Student: A proline near the N-terminus of our target, co-chaperonin GroES from the Patescibacteria group, lies against the second helix of a 92-residue minibinder.

The target is: MAKKPNIEPLGENVLIEPAKSNSKTASGIVLPDTSEEKPQEGVVIAVGMDKKIKVKAGQKVIYSKYSGNEIKIGEAEYLLVKNEDILAIVK

The starting binder is: SPEDRREFLELMREFERFLEEAEEDEDFRDEAYRYLSQFIIFGLQMGDERGRRIARRFRDFMVELAEVDDEISDAEFRRRVLDFLRRVMADQ

Predicted complex (target, then binder):
């Protein structure tokens, strides 16, 4: 394994890239695209080693927004979320 | 930086050797995904536009691969990942 990256989720932690809020408007009114309502959807970037984890890297998931720990990788924001707070895989 | 780029290429060659040599056992795909995750994180940690573009490229491939994972054989999985990796390396 490469030694350059220094972040790997431990235990039951899962690294998630949060999705941006959707920009759809049902009314046709042109509004600024805001991300103030972050969806509780994201992409699994990396998983810890615990065998209880049933999600895999690359999958889209729904997770509990209030349980995650924000981390920065470079200039981007990611979340470390416990496996128990991942609620669904999105197909 | 030139050092980051050199290390990134060496990591890609390490992954290529893994894909060429590894037994297709129960851990094969998990290890491949672990490499893909590392490349995403590495690219982001470079801190520049090139690194972010590389990270996005690996991330998009990983998502696409995960969507078909349970529909393809280990041999097809290996072939797809090798083809992707070699294309990325050729663009460097």
């Amino acid at each position: 394994m490469a030694k350059k990256p220094n972040i790997e989720p431990l235990g039951e932690n899962v690294l998630i890239e949060p999705a941006k809020s959707n920009s759809k408007t049902a009314s046709g009114i042109v509004l600024p695209d805001t991300s103030e309502e972050k969806p509780q959807e994201g992409v699994v970037i990396a998983v810890g080693m615990d065998k209880k984890i049933k999600v895999k890297a690359g999958q889209k998931v729904i997770y509990s927004k209030y349980s995650g720990n924000e981390i920065k990788i470079g200039e981007a924001e990611y979340l470390l979320v416990k496996n128990e707070d991942i609620l669904a895989i999105v197909k | 930086s030139p050092e980051d780029r050199r290390e990134f290429l060496e990591l890609m060659r390490e992954f290529e050797r893994f894909l060429e040599e590894a037994e297709e056992d129960e851990d094969f795909r998990d290890e491949a995904y672990r490499y893909l995750s590392q490349f995403i994180i590495f690219g982001l940690q470079m801190g520049d536009e090139r690194g972010r573009r590389i990270a996005r490229r690996f991330r998009d491939f990983m998502v696409e691969l995960a969507e078909v994972d349970d529909e393809i054989s280990d041999a097809e999985f290996r072939r797809r990942v090798l083809d992707f990796l070699r294309r990325v390396m050729a663009d460097q």

How are mutations to the binder judged?

Tutor: Each design is compared with the template, the best binder so far. All structures and effects on binding are computed, not measured.

Student: Is the design with E14R, G47L and V63T expected to bind less well than the template?

Tutor: Yes, it is predicted to bind much less well. Binder Val63 rests on target Val43 and Gly58, which the more polar threonine only grazes. Leu47 reaches target Gly74, and position 14 has no steady contact either way. The loosened hydrophobic contact is a plausible cause, though no mutation is isolated.

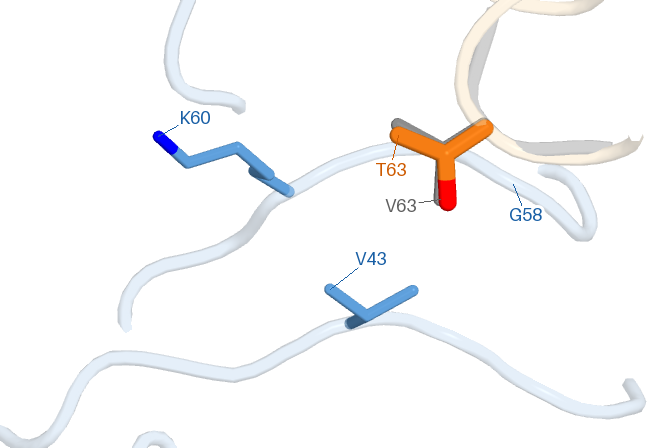
V63T near target Val43, Gly58 and Lys60, with the old side chain gray, the new one orange and target residues blue. These views use one predicted model apiece and draw its polar contacts as dashes; a bond that most other predictions lack is treated as absent in the text.

Student: Judge Q45V with M62F: does binding drop?

Tutor: Yes, predicted binding drops sharply, and no reliable pose emerges. In the template, Gln45 hydrogen-bonds to target Asn6, and Met62 lies across target Ile45, Ala57 and Gly58. Valine's side chain cannot make that bond, and a rigid phenyl ring may not fit where flexible methionine does.

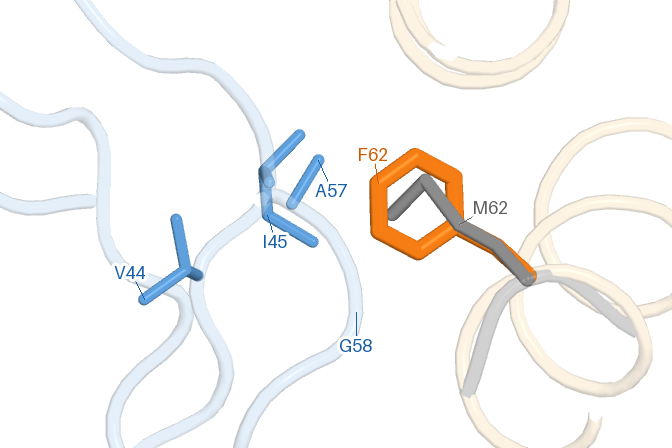
M62F, overlaid on the template's pose, with target Val44, Ile45, Ala57 and Gly58.

Student: Should the combination of E7L, Q38N and I40N be avoided?

Tutor: Not necessarily; it is predicted to be neutral, so the template stays. Leu7 brushes target Ala2, and residue 38 leaves target Pro5. Asn40 keeps isoleucine's contact with target Ile45 and adds a hydrogen bond to target Tyr78, while binder Met62 loses its packing. Gains and losses may cancel.

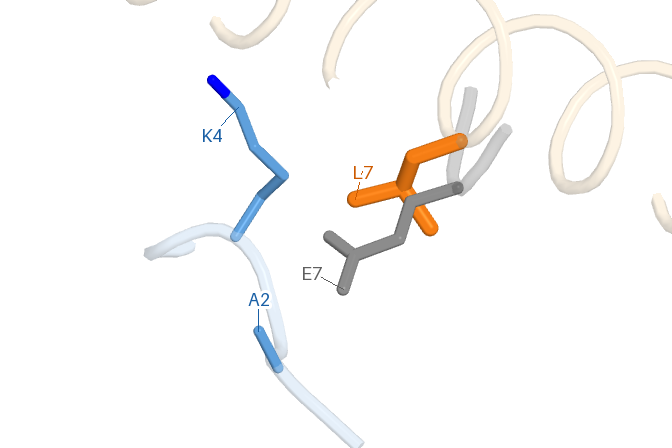
E7L with target Ala2 and Lys4.

Student: My colleague thinks Q45N with R56K binds more poorly. Is that true?

Tutor: No, modelled binding is comparable. The shorter Asn45 gives up the hydrogen bond to target Asn6 and only skims that area, suggesting the bond is dispensable. Binder residue 56 has no lasting contact as arginine or lysine.

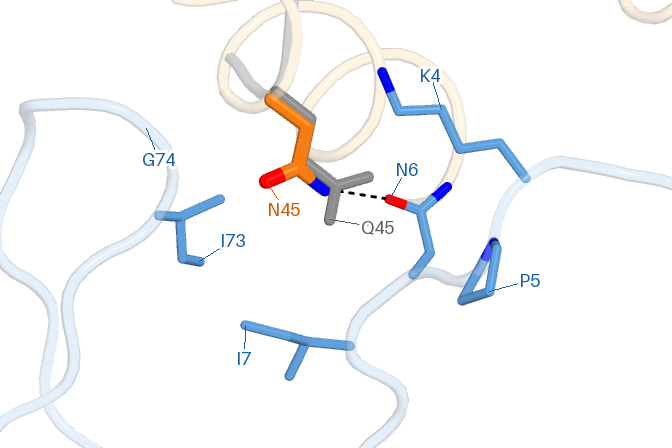
Q45N among target Lys4, Pro5, Asn6, Ile7, Ile73 and Gly74.

Student: Does binding get worse or better with A22D, Q38W and G47R?

Tutor: Better, by prediction, and this becomes the template. Trp38 covers target Lys4 as well as the Pro5 that glutamine touches, and Arg47 reaches target Gly74, which glycine does not. Binder Arg34 and Arg52 gain salt bridges to target Glu8 and Glu75, while residue 22 stays off the interface. An aromatic ring suits a proline surface, but the credit cannot be divided.

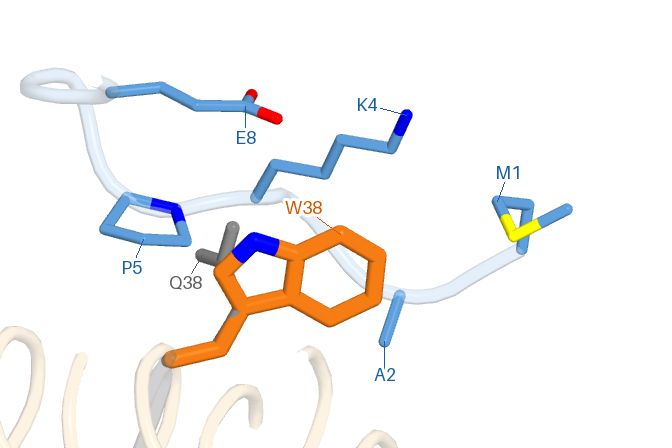
Q38W with target Met1, Ala2, Lys4, Pro5 and Glu8.

Student: Would one expect E64R to bind less well than this new template?

Tutor: No, comparable binding is expected. Neither side chain engages the target steadily, which probably explains why reversing the charge matters little. Binder Ile40 slips off target Ile45 without evident cost.

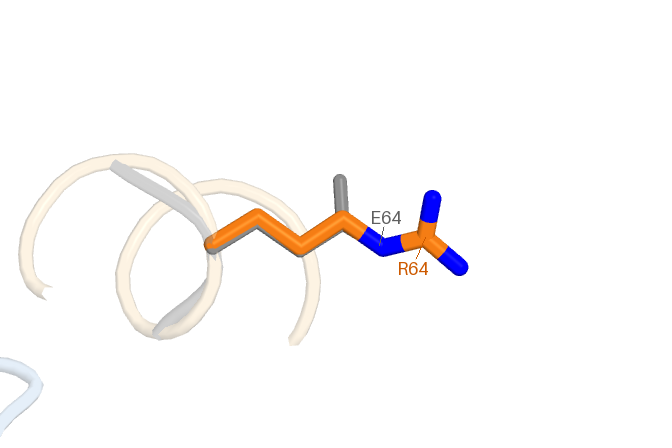
E64R, with no target residue close enough to draw.

Student: What about I41P: does binding drop?

Tutor: Yes, it plunges in the prediction. Ile41 nestles against target Pro5 and Leu15, whereas proline meets target Ile73 instead. Binder Ser37 loses its hydrogen bond to the backbone of target Ile45, and binder Arg52 its salt bridge. Proline lacks a backbone NH, so it probably distorts helix 2 besides removing hydrophobic bulk.

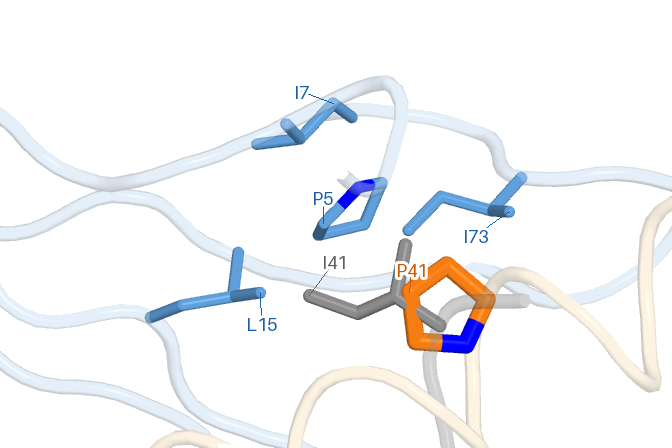
I41P with target Pro5, Ile7, Leu15 and Ile73.

Student: Should I avoid combining R34Y, L44E and V63K?

Tutor: Yes, computed binding falls steeply, and the binder cannot be placed with confidence. The template's Arg34 pairs with target Glu8, its Leu44 sits on target Ile73 and Tyr78, and its Val63 on target Gly58. Removing a salt bridge while pushing charges into nonpolar contacts could hurt at any of these positions.

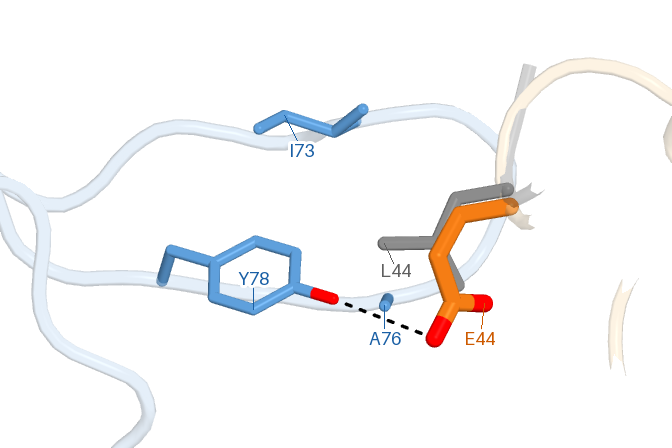
L44E with target Ile73, Ala76 and Tyr78.

Student: Is D69L a poorer binder, as my colleague thinks?

Tutor: Yes, it is predicted to be far poorer. Asp69 forms a salt bridge with target Lys56, while leucine finds no steady partner. Binder Asp30 takes over that lysine, but binder Glu67 loses target Lys60. Charge pairing may help hold this end of helix 3 down.

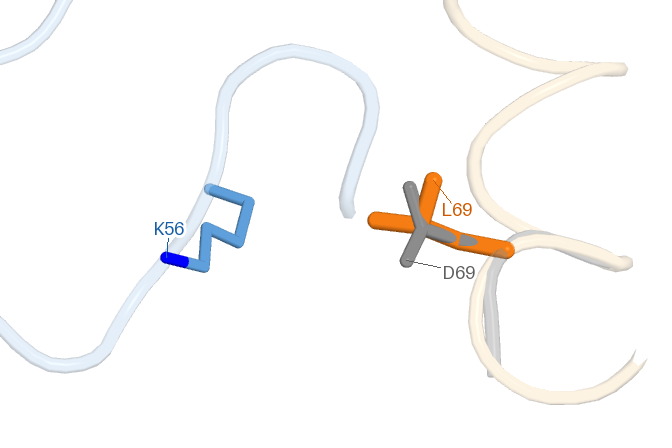
D69L with target Lys56.

Student: Can you tell me whether A66P makes binding worse or better?

Tutor: Worse, the prediction says. Proline keeps alanine's contact with target Gly58 and adds Gln59, yet the salt bridges to target Glu8 and Glu75 disappear, as does binder Ile40's packing. A proline in helix 3 may shift how the whole binder sits.

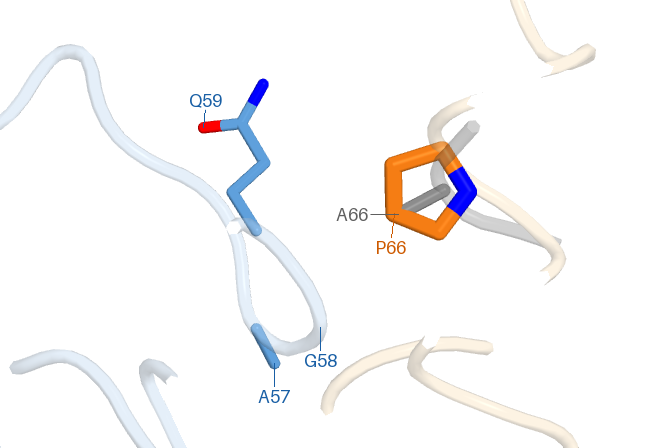
A66P with target Ala57, Gly58 and Gln59.

Student: Is R47H with R59Y expected to bind the target less well?

Tutor: Yes, predicted binding is far weaker, with no trustworthy pose. In the template, Arg47 touches target Gly74 and Arg59 pairs with target Glu17. Tyrosine cannot replace that positive charge, a likely cost, although the histidine may contribute.

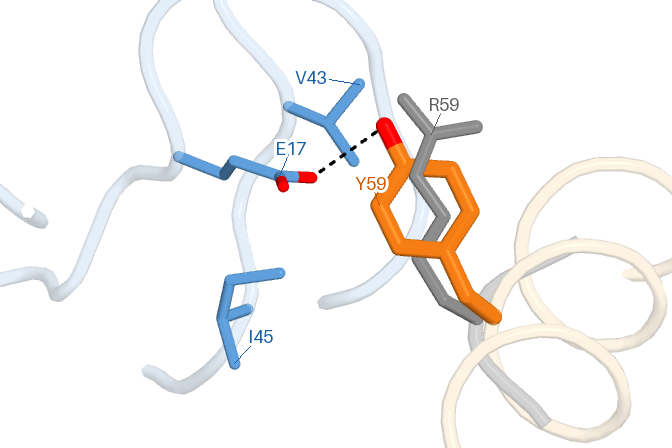
R59Y with target Glu17, Val43 and Ile45.

Student: Judge L11H with R34M: does binding fall?

Tutor: Yes, modelled binding falls. Leu11 leans on target Ala2, whereas histidine only grazes target Lys3, and binder Glu10 also loses hold of that alanine. Uncharged Met34 forfeits the salt bridge to target Glu8. Either mutation could be responsible.

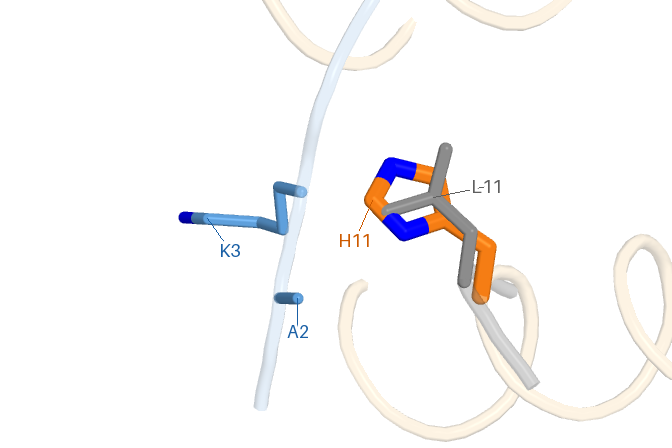
L11H with target Ala2 and Lys3.

Student: Should E14D be avoided?

Tutor: Not necessarily; the computed effect is neutral. Glu14 hardly reaches target Met1 and Ala2, while aspartate hydrogen-bonds to that alanine's backbone. Binder Arg34 loses its bridge to target Glu8, perhaps offsetting the gain.

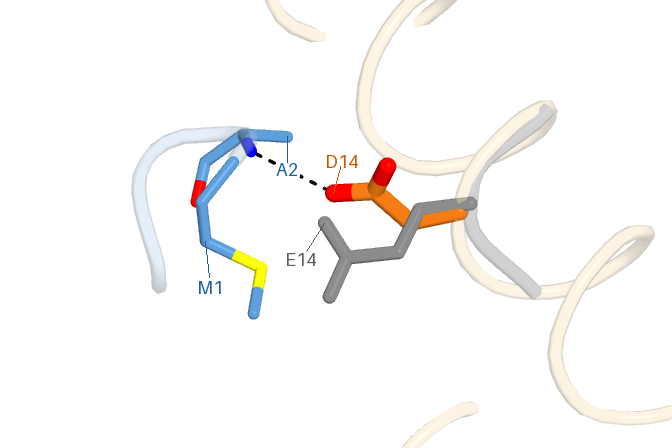
E14D with target Met1 and Ala2.

Student: My colleague suspects Y33R weakens binding. What is your view?

Tutor: It is predicted to bind more strongly, and becomes the template. Like tyrosine, arginine lies against target Lys56 and Ala57, although it brings a positive charge close to the lysine's. Binder Ala66 gains contact with target Gln59, but the contacts do not really explain the improvement.

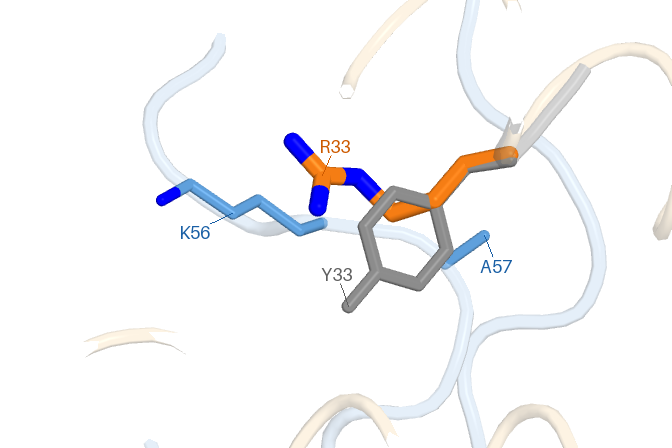
Y33R with target Lys56 and Ala57.

Student: Is binding worse or better with F39M and V63I?

Tutor: Better binding is expected, and both mutations join the template. Val63 by now touches only target Gly58; the larger isoleucine spans Val43 too, plausibly filling the space better. Binder Glu7 and Leu11 also gain contacts with target Lys3 and Lys4. Residue 39 has no steady contact before or after, but could help indirectly.

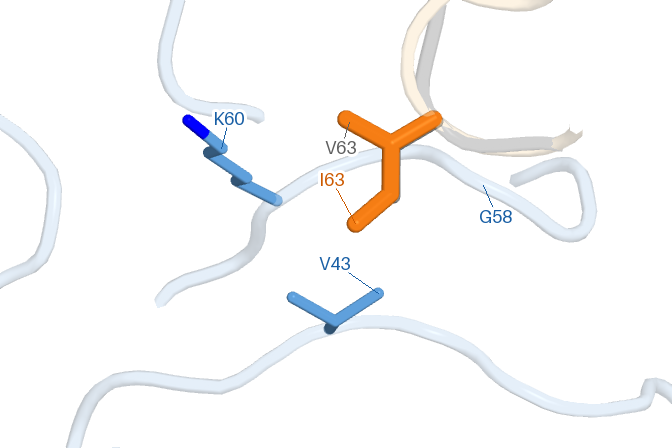
V63I with target Val43, Gly58 and Lys60.

Student: Would one expect E23P, M62L and D74A together to weaken binding?

Tutor: No, similar binding is expected, and the template stands. Leu62 keeps methionine's contacts with target Ala57 and Gly58 but not Ile45, which binder Ile40 picks up, possibly compensating. Binder positions 23 and 74 remain outside the interface.

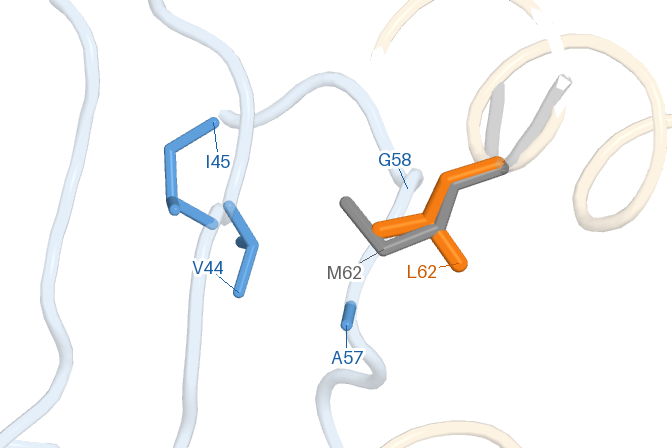
M62L with target Val44, Ile45, Ala57 and Gly58.

Student: Now judge R47Q: does binding drop?

Tutor: No, predicted binding holds steady. Glutamine still rests on target Gly74, though without arginine's hydrogen bond to its backbone, and binder Arg52 loses target Glu75. Neither polar link seems essential.

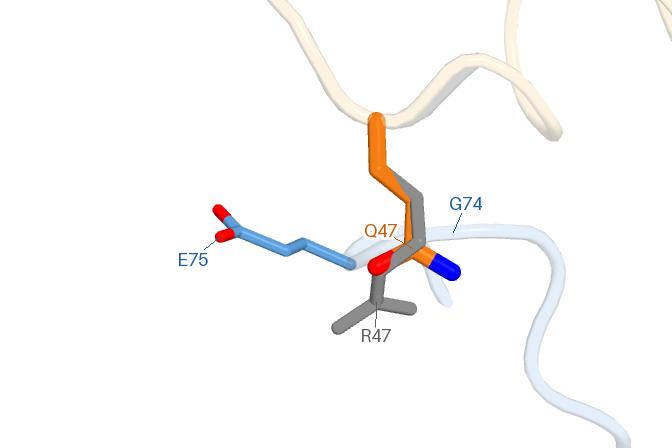
R47Q with target Gly74 and Glu75.

Student: Should a design with E10N, E14T and L44V be avoided?

Tutor: Yes, modelled binding drops heavily. In this template, Glu14 hydrogen-bonds to the backbone of target Ala2 and pairs with target Lys4; threonine does neither. Residue 10 loses its faint touch on that alanine. Val44 keeps target Ile73 but trades Tyr78 for Ala76. Both a looser grip on the N-terminus and valine's shorter reach may matter.

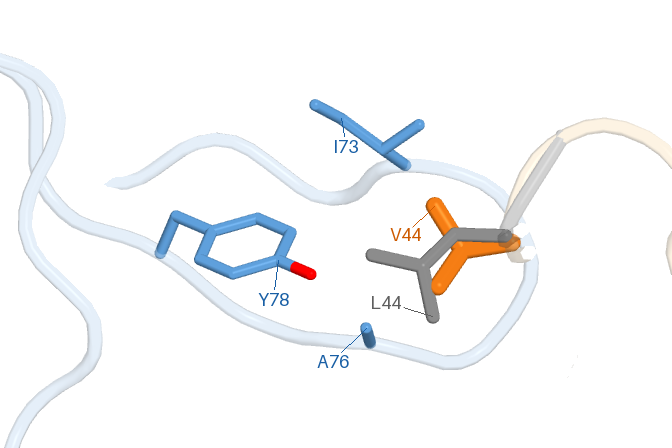
L44V with target Ile73, Ala76 and Tyr78.

Student: Does I41E with I63T bind more poorly, as my colleague believes?

Tutor: Yes, far more poorly by prediction, with no dependable pose. The template's Ile41 covers target Pro5 and Leu15, and its Ile63 covers target Val43 and Gly58. A carboxylate and a hydroxyl would probably shed water there without finding good partners.

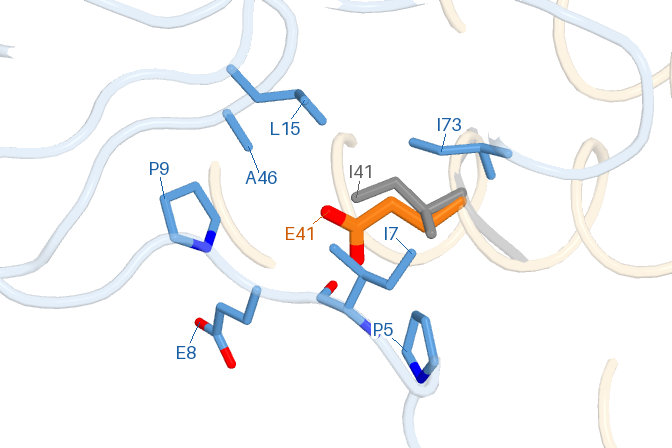
I41E, overlaid on the template's pose, near target Pro5, Ile7, Leu15 and Ile73.

Student: Which design comes out best overall?

Tutor: The one carrying A22D, Y33R, Q38W, F39M, G47R and V63I. It is predicted to bind far better than the start, with a confidently modelled interface.

Its sequence is: SPEDRREFLELMREFERFLEEDEEDEDFRDEARRYLSWMIIFGLQMRDERGRRIARRFRDFMIELAEVDDEISDAEFRRRVLDFLRRVMADQ

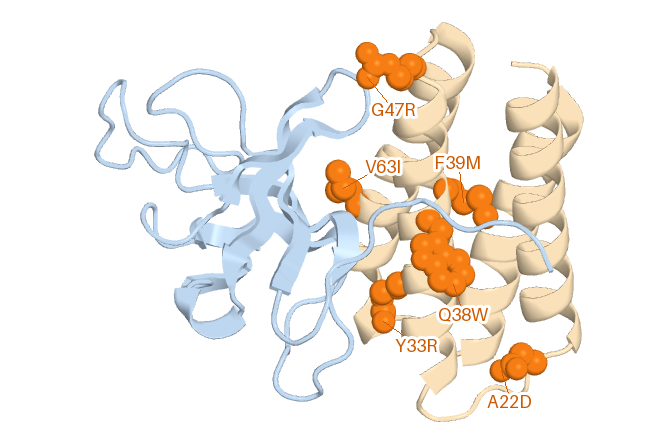
The final complex, with the target pale blue, the binder pale orange and side chains that differ from the start as orange spheres.

Student: So what does this target want from a binder?

Tutor: The predictions favor a nonpolar centre. On binder helix 2, Trp38, Ile41 and Phe42 gather around target Pro5, Leu44 reaches target Ile73 and Tyr78, and small, polar Ser37 bonds to the backbone of target Ile45. On helix 3, methionine or leucine at 62, isoleucine at 63 and alanine at 66 cover target Gly58.

Around that centre they favor complementary charges: binder Glu7 and Glu14 for target Lys3 and Lys4, and binder Arg34 and Arg59 for target Glu8 and Glu17. They also prefer binder Arg33, for unclear reasons, and Asp69, although in the final design it is binder Asp30 that pairs with target Lys56. Binder positions 45, 47 and 64 tolerate some polar swaps.

They disfavor proline at 41 or 66 in the contacting helices and leucine at 69. Designs with polar or charged side chains at 41, 44 or 63 also fare badly, though that evidence comes from combined mutations.